The starting design is an 89-residue minibinder whose three helices sit against a helix-turn-helix protein from Sphingomonadaceae.

Target sequence: MDDVKVQVLPDGRVARADAAKFLGYQPKTLAEWHRLGKGPQSRMVGGRRFYHIDDLRTFAQGAAA

Starting binder sequence: SMRRHMRRYRREYERLLREAEAEEARARQQGGGPGGPAAAALRQQRINYLALLLVIIAVYLKNSPPRKRRNAVRNFRAAEREYERLLAA

The two are predicted to dock like this:
């Protein structure tokens, strides 16, 4: 946790592992939230789950309240 | 501690901003003006990095005691203004 490596794709997509790291959760937590119909919005692309950075921002701002 | 955590995020964010500025400077040397495809891509990259900074500060605010939130709120508002400025440009 001392070094944050960040990959935000040019179109704003973030892979699940990176999204979890930004939010302070584990990837399985995001997977569970998706199954429950909650958490940040996501989509499957090429067999991988992606989150748009603006959706992460919206979710994080709501969680800060 | 939250202060050390925030300092590490700021250093990494500043590094990413320097890389984006260097890329923008190279695009300007190639004669790219505002409104071109290269300029639009660089603007989007800056928007993406600022959105990430807002995520990081929001997480910090969630985990901070009330008396330590004042500086983080100011940093959040400053980043939010810059984000909105880039969206309007």
């Amino acid at each position: 946790m001392d070094d944050v490596k960040v990959q935000v794709l040019p179109d704003g997509r973030v892979a699940r592992a990176d999204a979890a790291k930004f939010l302070g959760y584990q990837p399985k937590t995001l997977a569970e939230w998706h199954r429950l119909g909650k958490g940040p919005q996501s989509r499957m692309v090429g067999g991988r789950r992606f989150y748009h950075i603006d959706d992460l921002r919206t979710f994080a701002q709501g969680a800060a309240a | 501690s939250m202060r050390r955590h925030m300092r590490r995020y700021r250093r990494e964010y500043e590094r990413l901003l320097r890389e984006a500025e260097a890329e923008e400077a190279r695009a300007r040397q190639q004669g790219g003006g505002p409104g071109g495809p290269a300029a639009a891509a660089l603007r989007q990259q800056r928007i993406n990095y600022l959105a990430l900074l807002l995520v990081i500060i929001a997480v910090y605010l969630k985990n901070s005691p009330p008396r330590k939130r004042r500086n983080a709120v100011r940093n959040f508002r400053a980043a939010e203004r810059e984000y909105e400025r880039l969206l309007a440009a």

Binder helix 2 supplies most of the interface. Its Ala51, Leu52, Val55 and Val59 cover a hydrophobic patch that includes target Val8, Phe22, Leu23, Ile53 and Leu56. At either end, binder Asn48 and Lys62 form hydrogen bonds, while helices 1 and 3 add flanking contacts.

All structures and binding outcomes here are computed predictions, not measurements. Each mutant is built from the best design so far, called the reference, and its substitutions are carried forward only if predicted binding improves.

## Mutant 1: Val55Gly and Lys62Phe

With Val55Gly and Lys62Phe, predicted affinity falls sharply. In the reference, binder Val55 rests against target Phe22, Leu56 and Arg57, and binder Lys62 hydrogen-bonds to target Tyr25. The mutant has no reliable bound arrangement. Glycine removes a hydrophobic side chain and tends to loosen helices, while phenylalanine cannot supply the hydrogen bond, so either could be responsible.

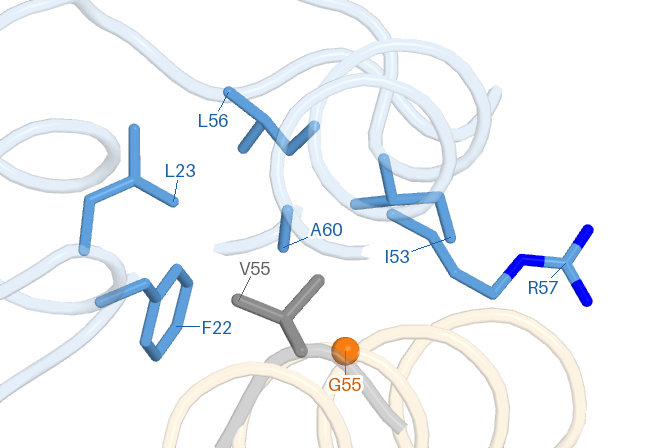
Val55Gly is shown with the old side chain in gray, the new residue in orange and target residues, including Phe22, Leu56 and Arg57, in blue. Only one of the repeated predictions is pictured each time, with dashes for its possible hydrogen bonds; the text goes by what most predictions agree on, which may be fewer bonds.

## Mutant 2: Arg8Trp and Ala58Met

Arg8Trp with Ala58Met is a large loss for predicted binding. Binder Arg8 has no lasting target contact, whereas Ala58 fits against target Ala60 and Gln61. The mutant cannot be placed with confidence. Methionine may be too long for that close fit, although an effect of the tryptophan cannot be excluded.

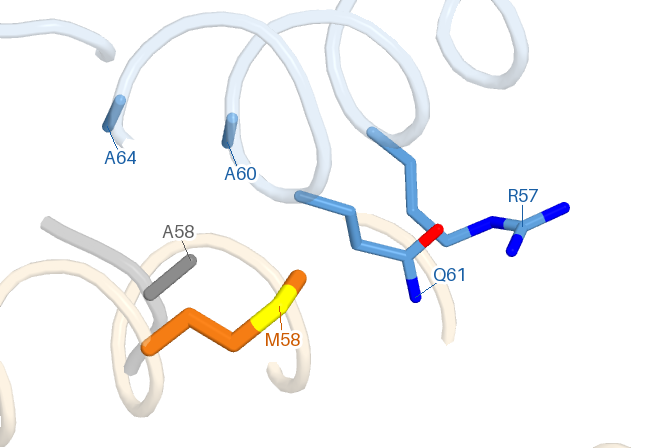
Ala58Met is shown with target Arg57, Ala60 and Gln61.

## Mutant 3: Ala51Pro and Lys62Arg

Set against the reference, the Ala51Pro and Lys62Arg mutant is far inferior in modelled binding. The original residues contact target Ile53 and Tyr25, respectively, but the mutant's contacts are unresolved. Proline lacks the backbone hydrogen needed for regular helical bonding and may distort helix 2, though the arginine could also contribute.

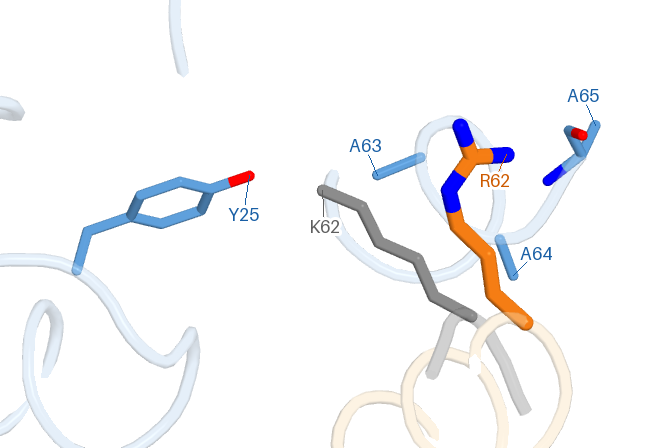
Lys62Arg, laid onto the reference pose, is shown with target Tyr25, Ala63 and Ala65.

## Mutant 4: Glu80Met

The Glu80Met mutant is expected to bind much less tightly than the reference. Binder Glu80, on helix 3, only grazes target Gln61, yet exchanging its charge for a nonpolar side chain leaves no dependable binding geometry. The contacts do not explain so large an effect.

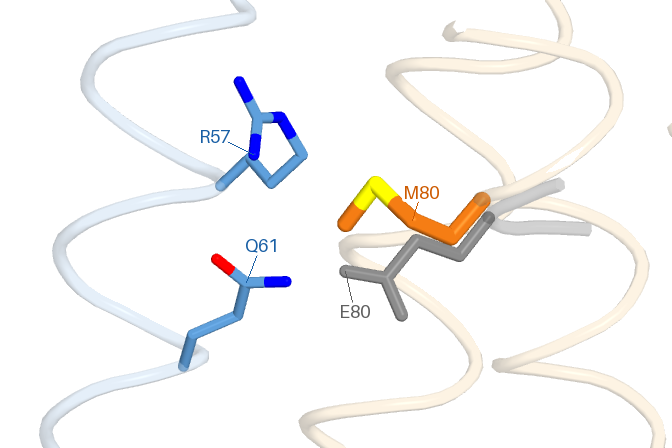
Glu80Met is shown with target Arg57 and Gln61.

## Mutant 5: Glu12Lys and Ala51Met

With Glu12Lys and Ala51Met, computed affinity worsens greatly. Binder Glu12, on helix 1, originally lies against target Val4, and binder Ala51 against target Ile53. No convincing complex emerges for the mutant. Methionine may crowd a site that suits alanine, but its effect cannot be separated from the charge reversal.

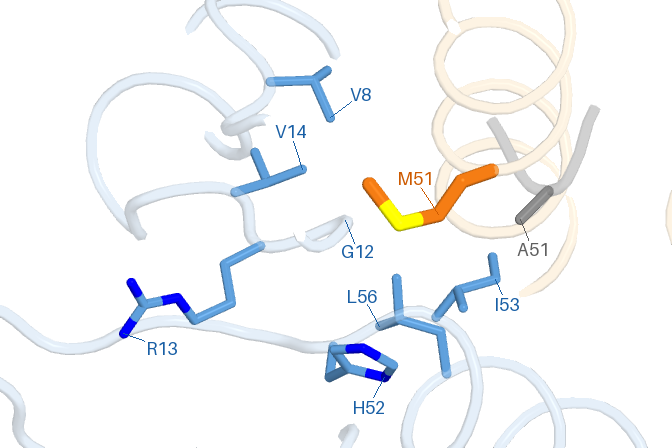
Ala51Met is shown with target Val8, Ile53 and Leu56.

## Mutant 6: Pro65Asp

Pro65Asp is a large gain for predicted binding. Neither residue at this binder loop position makes a stable target contact, but the whole binder shifts. Its Tyr13 now packs against and hydrogen-bonds to target Arg57, and its Gln45 bonds to the backbone of target Val8, while its Tyr9 leaves target Val4. Removing proline's rigid ring may let the helices settle differently. This mutant becomes the reference.

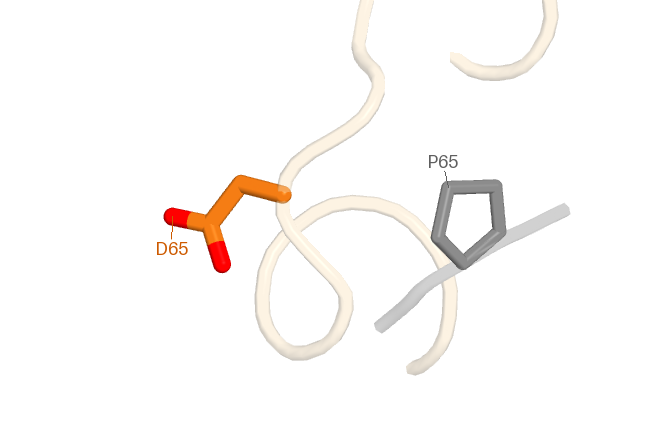
Pro65Asp is shown with the old binder laid onto the new pose and no target residue near enough to draw.

## Mutant 7: Ala58Gly and Glu82Tyr

The Ala58Gly and Glu82Tyr mutant is about level with the reference in modelled binding. Glycine gives up most of the contact with target Ala60, while tyrosine lies against target Val6 as the glutamate does. Elsewhere, contacts with target Val6 are gained and a hydrogen bond to target Val8 is lost. These changes may offset one another, and neither substitution is kept.

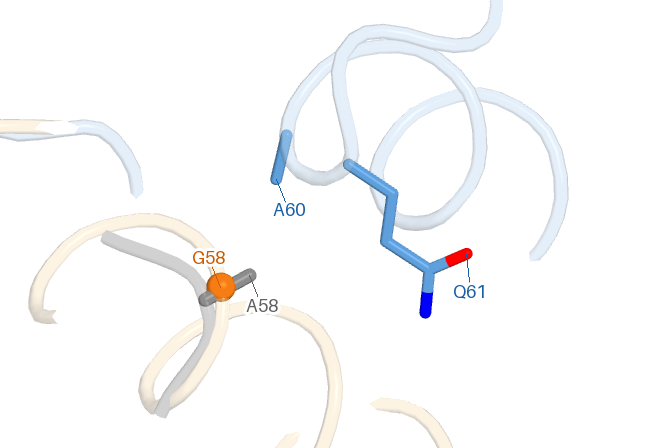
Ala58Gly is shown with target Ala60 and Gln61.

## Mutant 8: Asn48Phe

The Asn48Phe mutant is predicted to bind far less tightly than the reference. Binder Asn48 touches target Val8 and hydrogen-bonds to the backbone of target Leu9 and Pro10. A phenyl ring cannot form those bonds and may be too bulky beside this loop, which would explain why the mutant finds no clear seat.

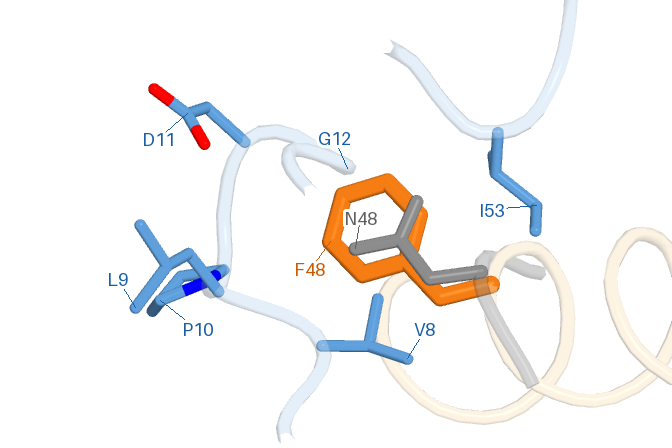
Asn48Phe is shown with target Val8, Leu9 and Pro10.

## Mutant 9: Ala51Arg and Ala78Arg

With Ala51Arg and Ala78Arg, predicted affinity declines. Binder Arg51 keeps alanine's contact with target Ile53 and adds a salt bridge to target Asp54. Binder position 78 trades target Val4 for Val6 and pairs with target Asp3. However, binder Tyr13 loses its hold on target Arg57. The new salt bridges, often worth little on a water-exposed surface, apparently fail to repay the disturbance.

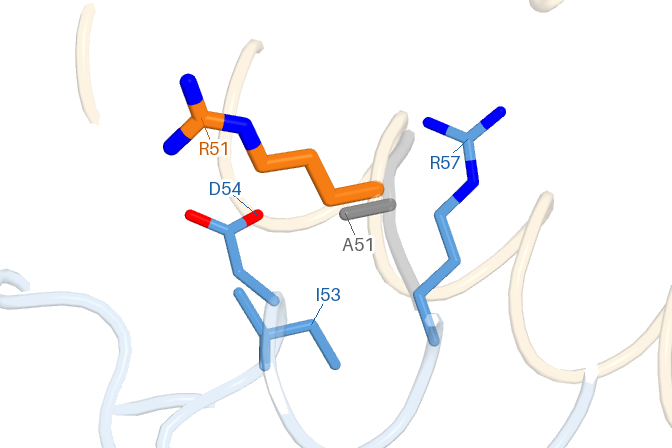
Ala51Arg is shown with target Ile53, Asp54 and Arg57.

## Mutant 10: Asn75Asp and Ala79Tyr

Asn75Asp with Ala79Tyr is a heavy loss for computed binding. On binder helix 3, Asn75 hydrogen-bonds to the backbone of target Lys21, and Ala79 brushes target Val6. Neither replacement holds a contact, and the binder shifts, losing its Tyr13 and Gln45 hydrogen bonds. Aspartate's inability to donate a side-chain hydrogen bond may matter, as may tyrosine's bulk.

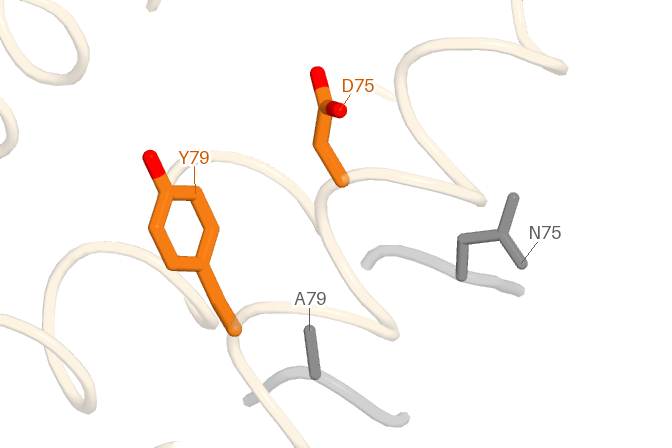
Asn75Asp and Ala79Tyr are shown with the old binder laid onto the new pose and no target residue near enough to draw.

## Mutant 11: Asn48Ala

Compared with the reference, the Asn48Ala mutant is inferior in predicted binding. Alanine still touches target Val8 but cannot bond to the backbone of target Leu9 and Pro10. Since it adds no bulk, the result suggests that those hydrogen bonds matter in themselves, although binder Gln45 and Arg81 also lose polar contacts.

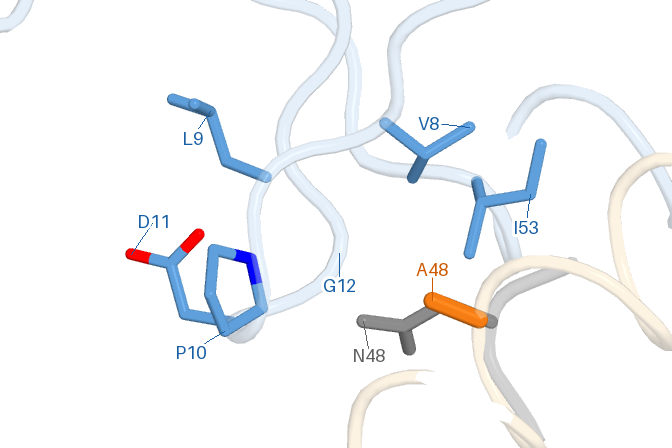
Asn48Ala is shown with target Val8, Leu9 and Pro10.

## Mutant 12: Leu54Thr and Ala58Thr

The Leu54Thr and Ala58Thr mutant is expected to bind more tightly than the reference. Binder Thr54 makes less contact with target Arg57 than leucine does, while binder Thr58 keeps the packing against target Ala60. Compact, partly polar threonines may suit this edge of the hydrophobic patch, but no new contact accounts for the gain. Both substitutions enter the reference.

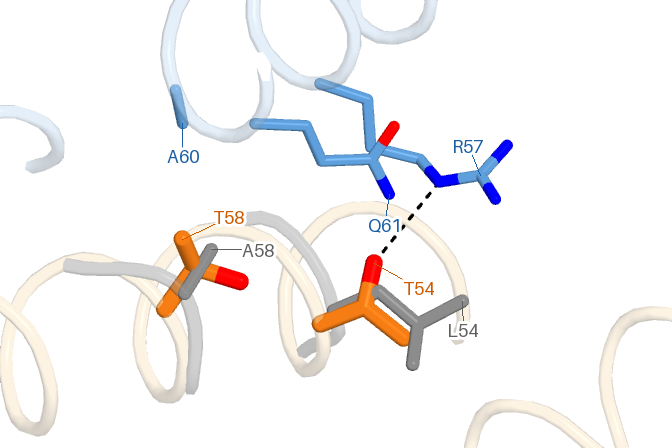
Leu54Thr and Ala58Thr are shown with target Arg57, Ala60 and Gln61.

## Mutant 13: Glu14Gln and Ala51Asp

With Glu14Gln and Ala51Asp, modelled affinity worsens. Binder position 14 loses a faint contact with target Gln61. Binder Asp51 stays against target Ile53 and forms a salt bridge with target Arg57, but also approaches the negative target Asp54. Repulsion and the cost of placing a charge against a nonpolar surface may outweigh the bridge.

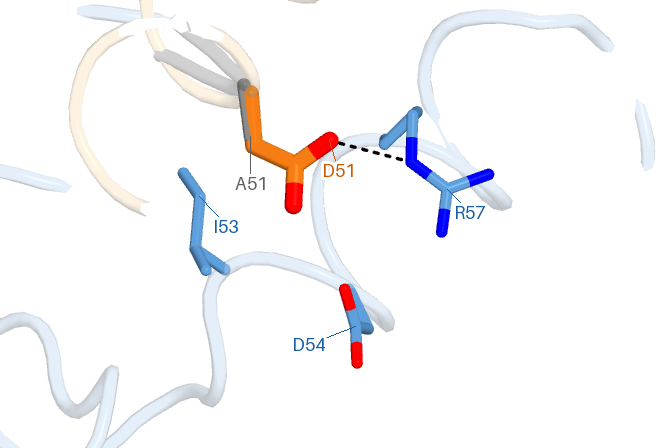
Ala51Asp is shown with target Ile53, Asp54 and Arg57.

## Mutant 14: Glu21Tyr and Val55His

Glu21Tyr with Val55His is a major loss for predicted binding. Tyrosine removes a like charge near target Asp54, but histidine puts a larger, polar ring where valine meets target Leu56 and Arg57. The mutant's placement is uncertain. Together with the glycine mutant, this suggests that position 55 needs compact hydrophobic bulk, though neither case isolates it.

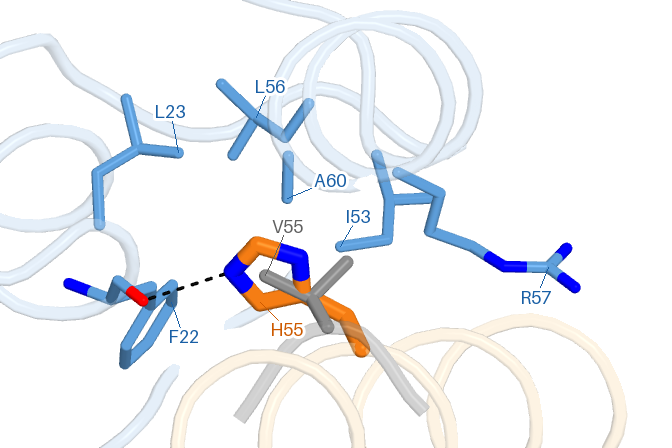
Val55His is shown with target Phe22, Leu56 and Arg57.

## Mutant 15: Gln45Val and Leu52Tyr

Beside the reference, the Gln45Val and Leu52Tyr mutant is far inferior in computed binding. Binder Gln45 bonds to the backbone of target Val8, while binder Leu52 nestles among target Val6, Val8, Phe22 and Ile53. The mutant yields no trustworthy complex. Valine cannot keep the hydrogen bond, and tyrosine may be too large and polar for the pocket.

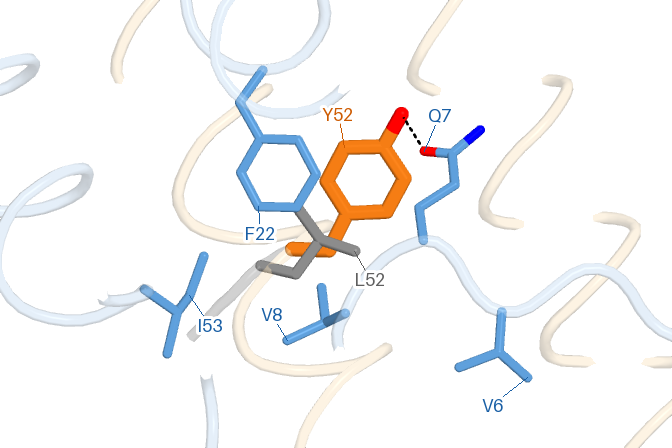
Leu52Tyr is shown with target Val6, Val8, Phe22 and Ile53.

## Mutant 16: Leu52Asn

The Leu52Asn mutant is predicted to bind much more weakly than the reference. Asparagine is close to leucine in size, but the nonpolar side chains lining this target pocket offer its amide no partners. This substitution alone leaves the binder without a well-defined position, which points to Leu52 as a hydrophobic anchor.

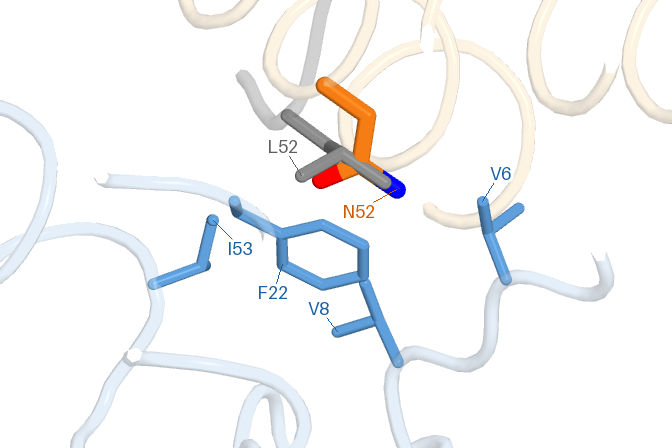
Leu52Asn, laid onto the reference pose, is shown with target Val6, Val8, Phe22 and Ile53.

## Mutant 17: Leu17Phe and Gln45Arg

With Leu17Phe and Gln45Arg, predicted affinity improves. On binder helix 1, leucine scarcely reaches target Arg57, whereas phenylalanine lies against it, plausibly because aromatic rings pair well with arginine's flat, charged group. Binder Arg45 gives up the bond to target Val8, but binder Tyr49 and Lys62 gain bonds to the backbone of target Val6 and Ala63, respectively. Neither substitution can be credited alone, and both join the reference.

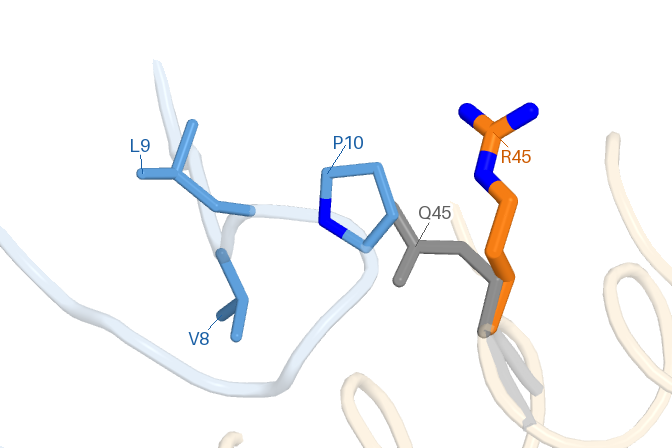
Gln45Arg is shown with target Val8, Leu9 and Pro10.

## Mutant 18: Thr58Ala and Val59Ala

Thr58Ala with Val59Ala is a loss for modelled binding. Binder position 58 now only skims target Ala60, while position 59 still meets target Leu23. Farther away, binder Phe17 leaves target Arg57 and binder Asn48 loses its bonds to the target backbone. Trimming both side chains may alter how the whole helix sits.

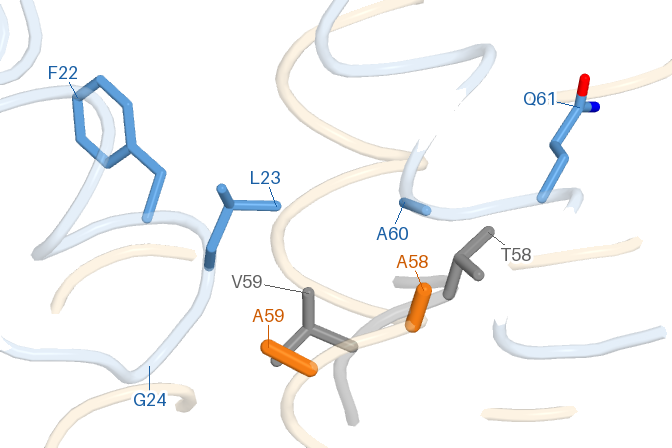
Thr58Ala and Val59Ala are shown with target Leu23, Ala60 and Gln61.

## Mutant 19: Glu14Tyr and Phe17Glu

Set against the reference, the Glu14Tyr and Phe17Glu mutant is inferior in predicted binding. Binder position 14 exchanges a light touch on target Gln61 for a hydrogen bond to target Arg57. Binder Glu17, however, replaces the ring against that arginine with a negative charge near target Asp54, and the bonds to target Val6 and Ala63 disappear. These losses seem to outweigh the new bonds from binder Tyr13 and Tyr14.

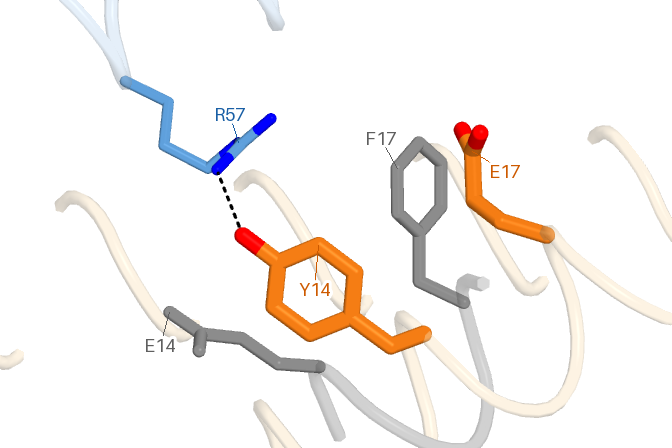
Glu14Tyr and Phe17Glu are shown with target Arg57, with the old binder laid onto the new pose.

## The resulting design

Mutant 17 is the best design overall, with a confidently modelled interface and far better predicted binding than the start. It carries Leu17Phe, Gln45Arg, Leu54Thr, Ala58Thr and Pro65Asp.

Final binder sequence: SMRRHMRRYRREYERLFREAEAEEARARQQGGGPGGPAAAALRQRRINYLALLTVIITVYLKNSDPRKRRNAVRNFRAAEREYERLLAA

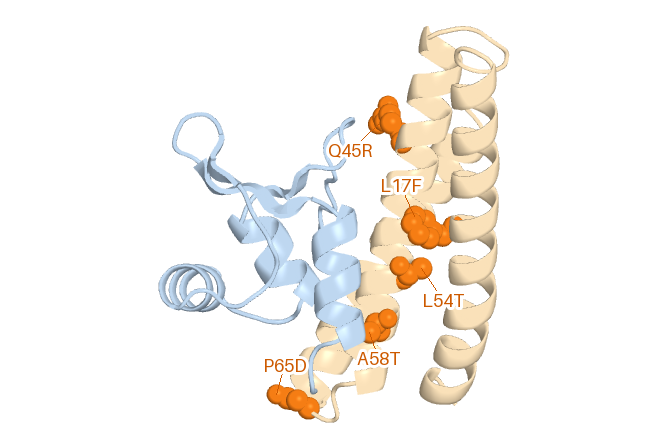
The final complex is shown with the target in pale blue, the binder in pale orange and the substituted side chains as orange spheres.

The predictions favor a closely fitting nonpolar face on binder helix 2: leucine at 52 against target Val8, Phe22 and Ile53, small alanine at 51, and valines at 55 and 59 against target Leu56 and Leu23, respectively. Around it, they favor side chains that hydrogen-bond to the target backbone. Binder Asn48 is the best supported, with Tyr49 and Lys62 playing similar roles.

Near target Arg57 and Ala60, the favored binder has an aromatic ring at 17 and threonines at 54 and 58, although this evidence comes from paired substitutions. Positions with little or no contact also count: aspartate is preferred to proline at 65, and glutamate to methionine at 80. The predictions argue against polar or oversized residues on the central face, against removing the amide of Asn48, and against adding charge at 51, even when it creates a salt bridge.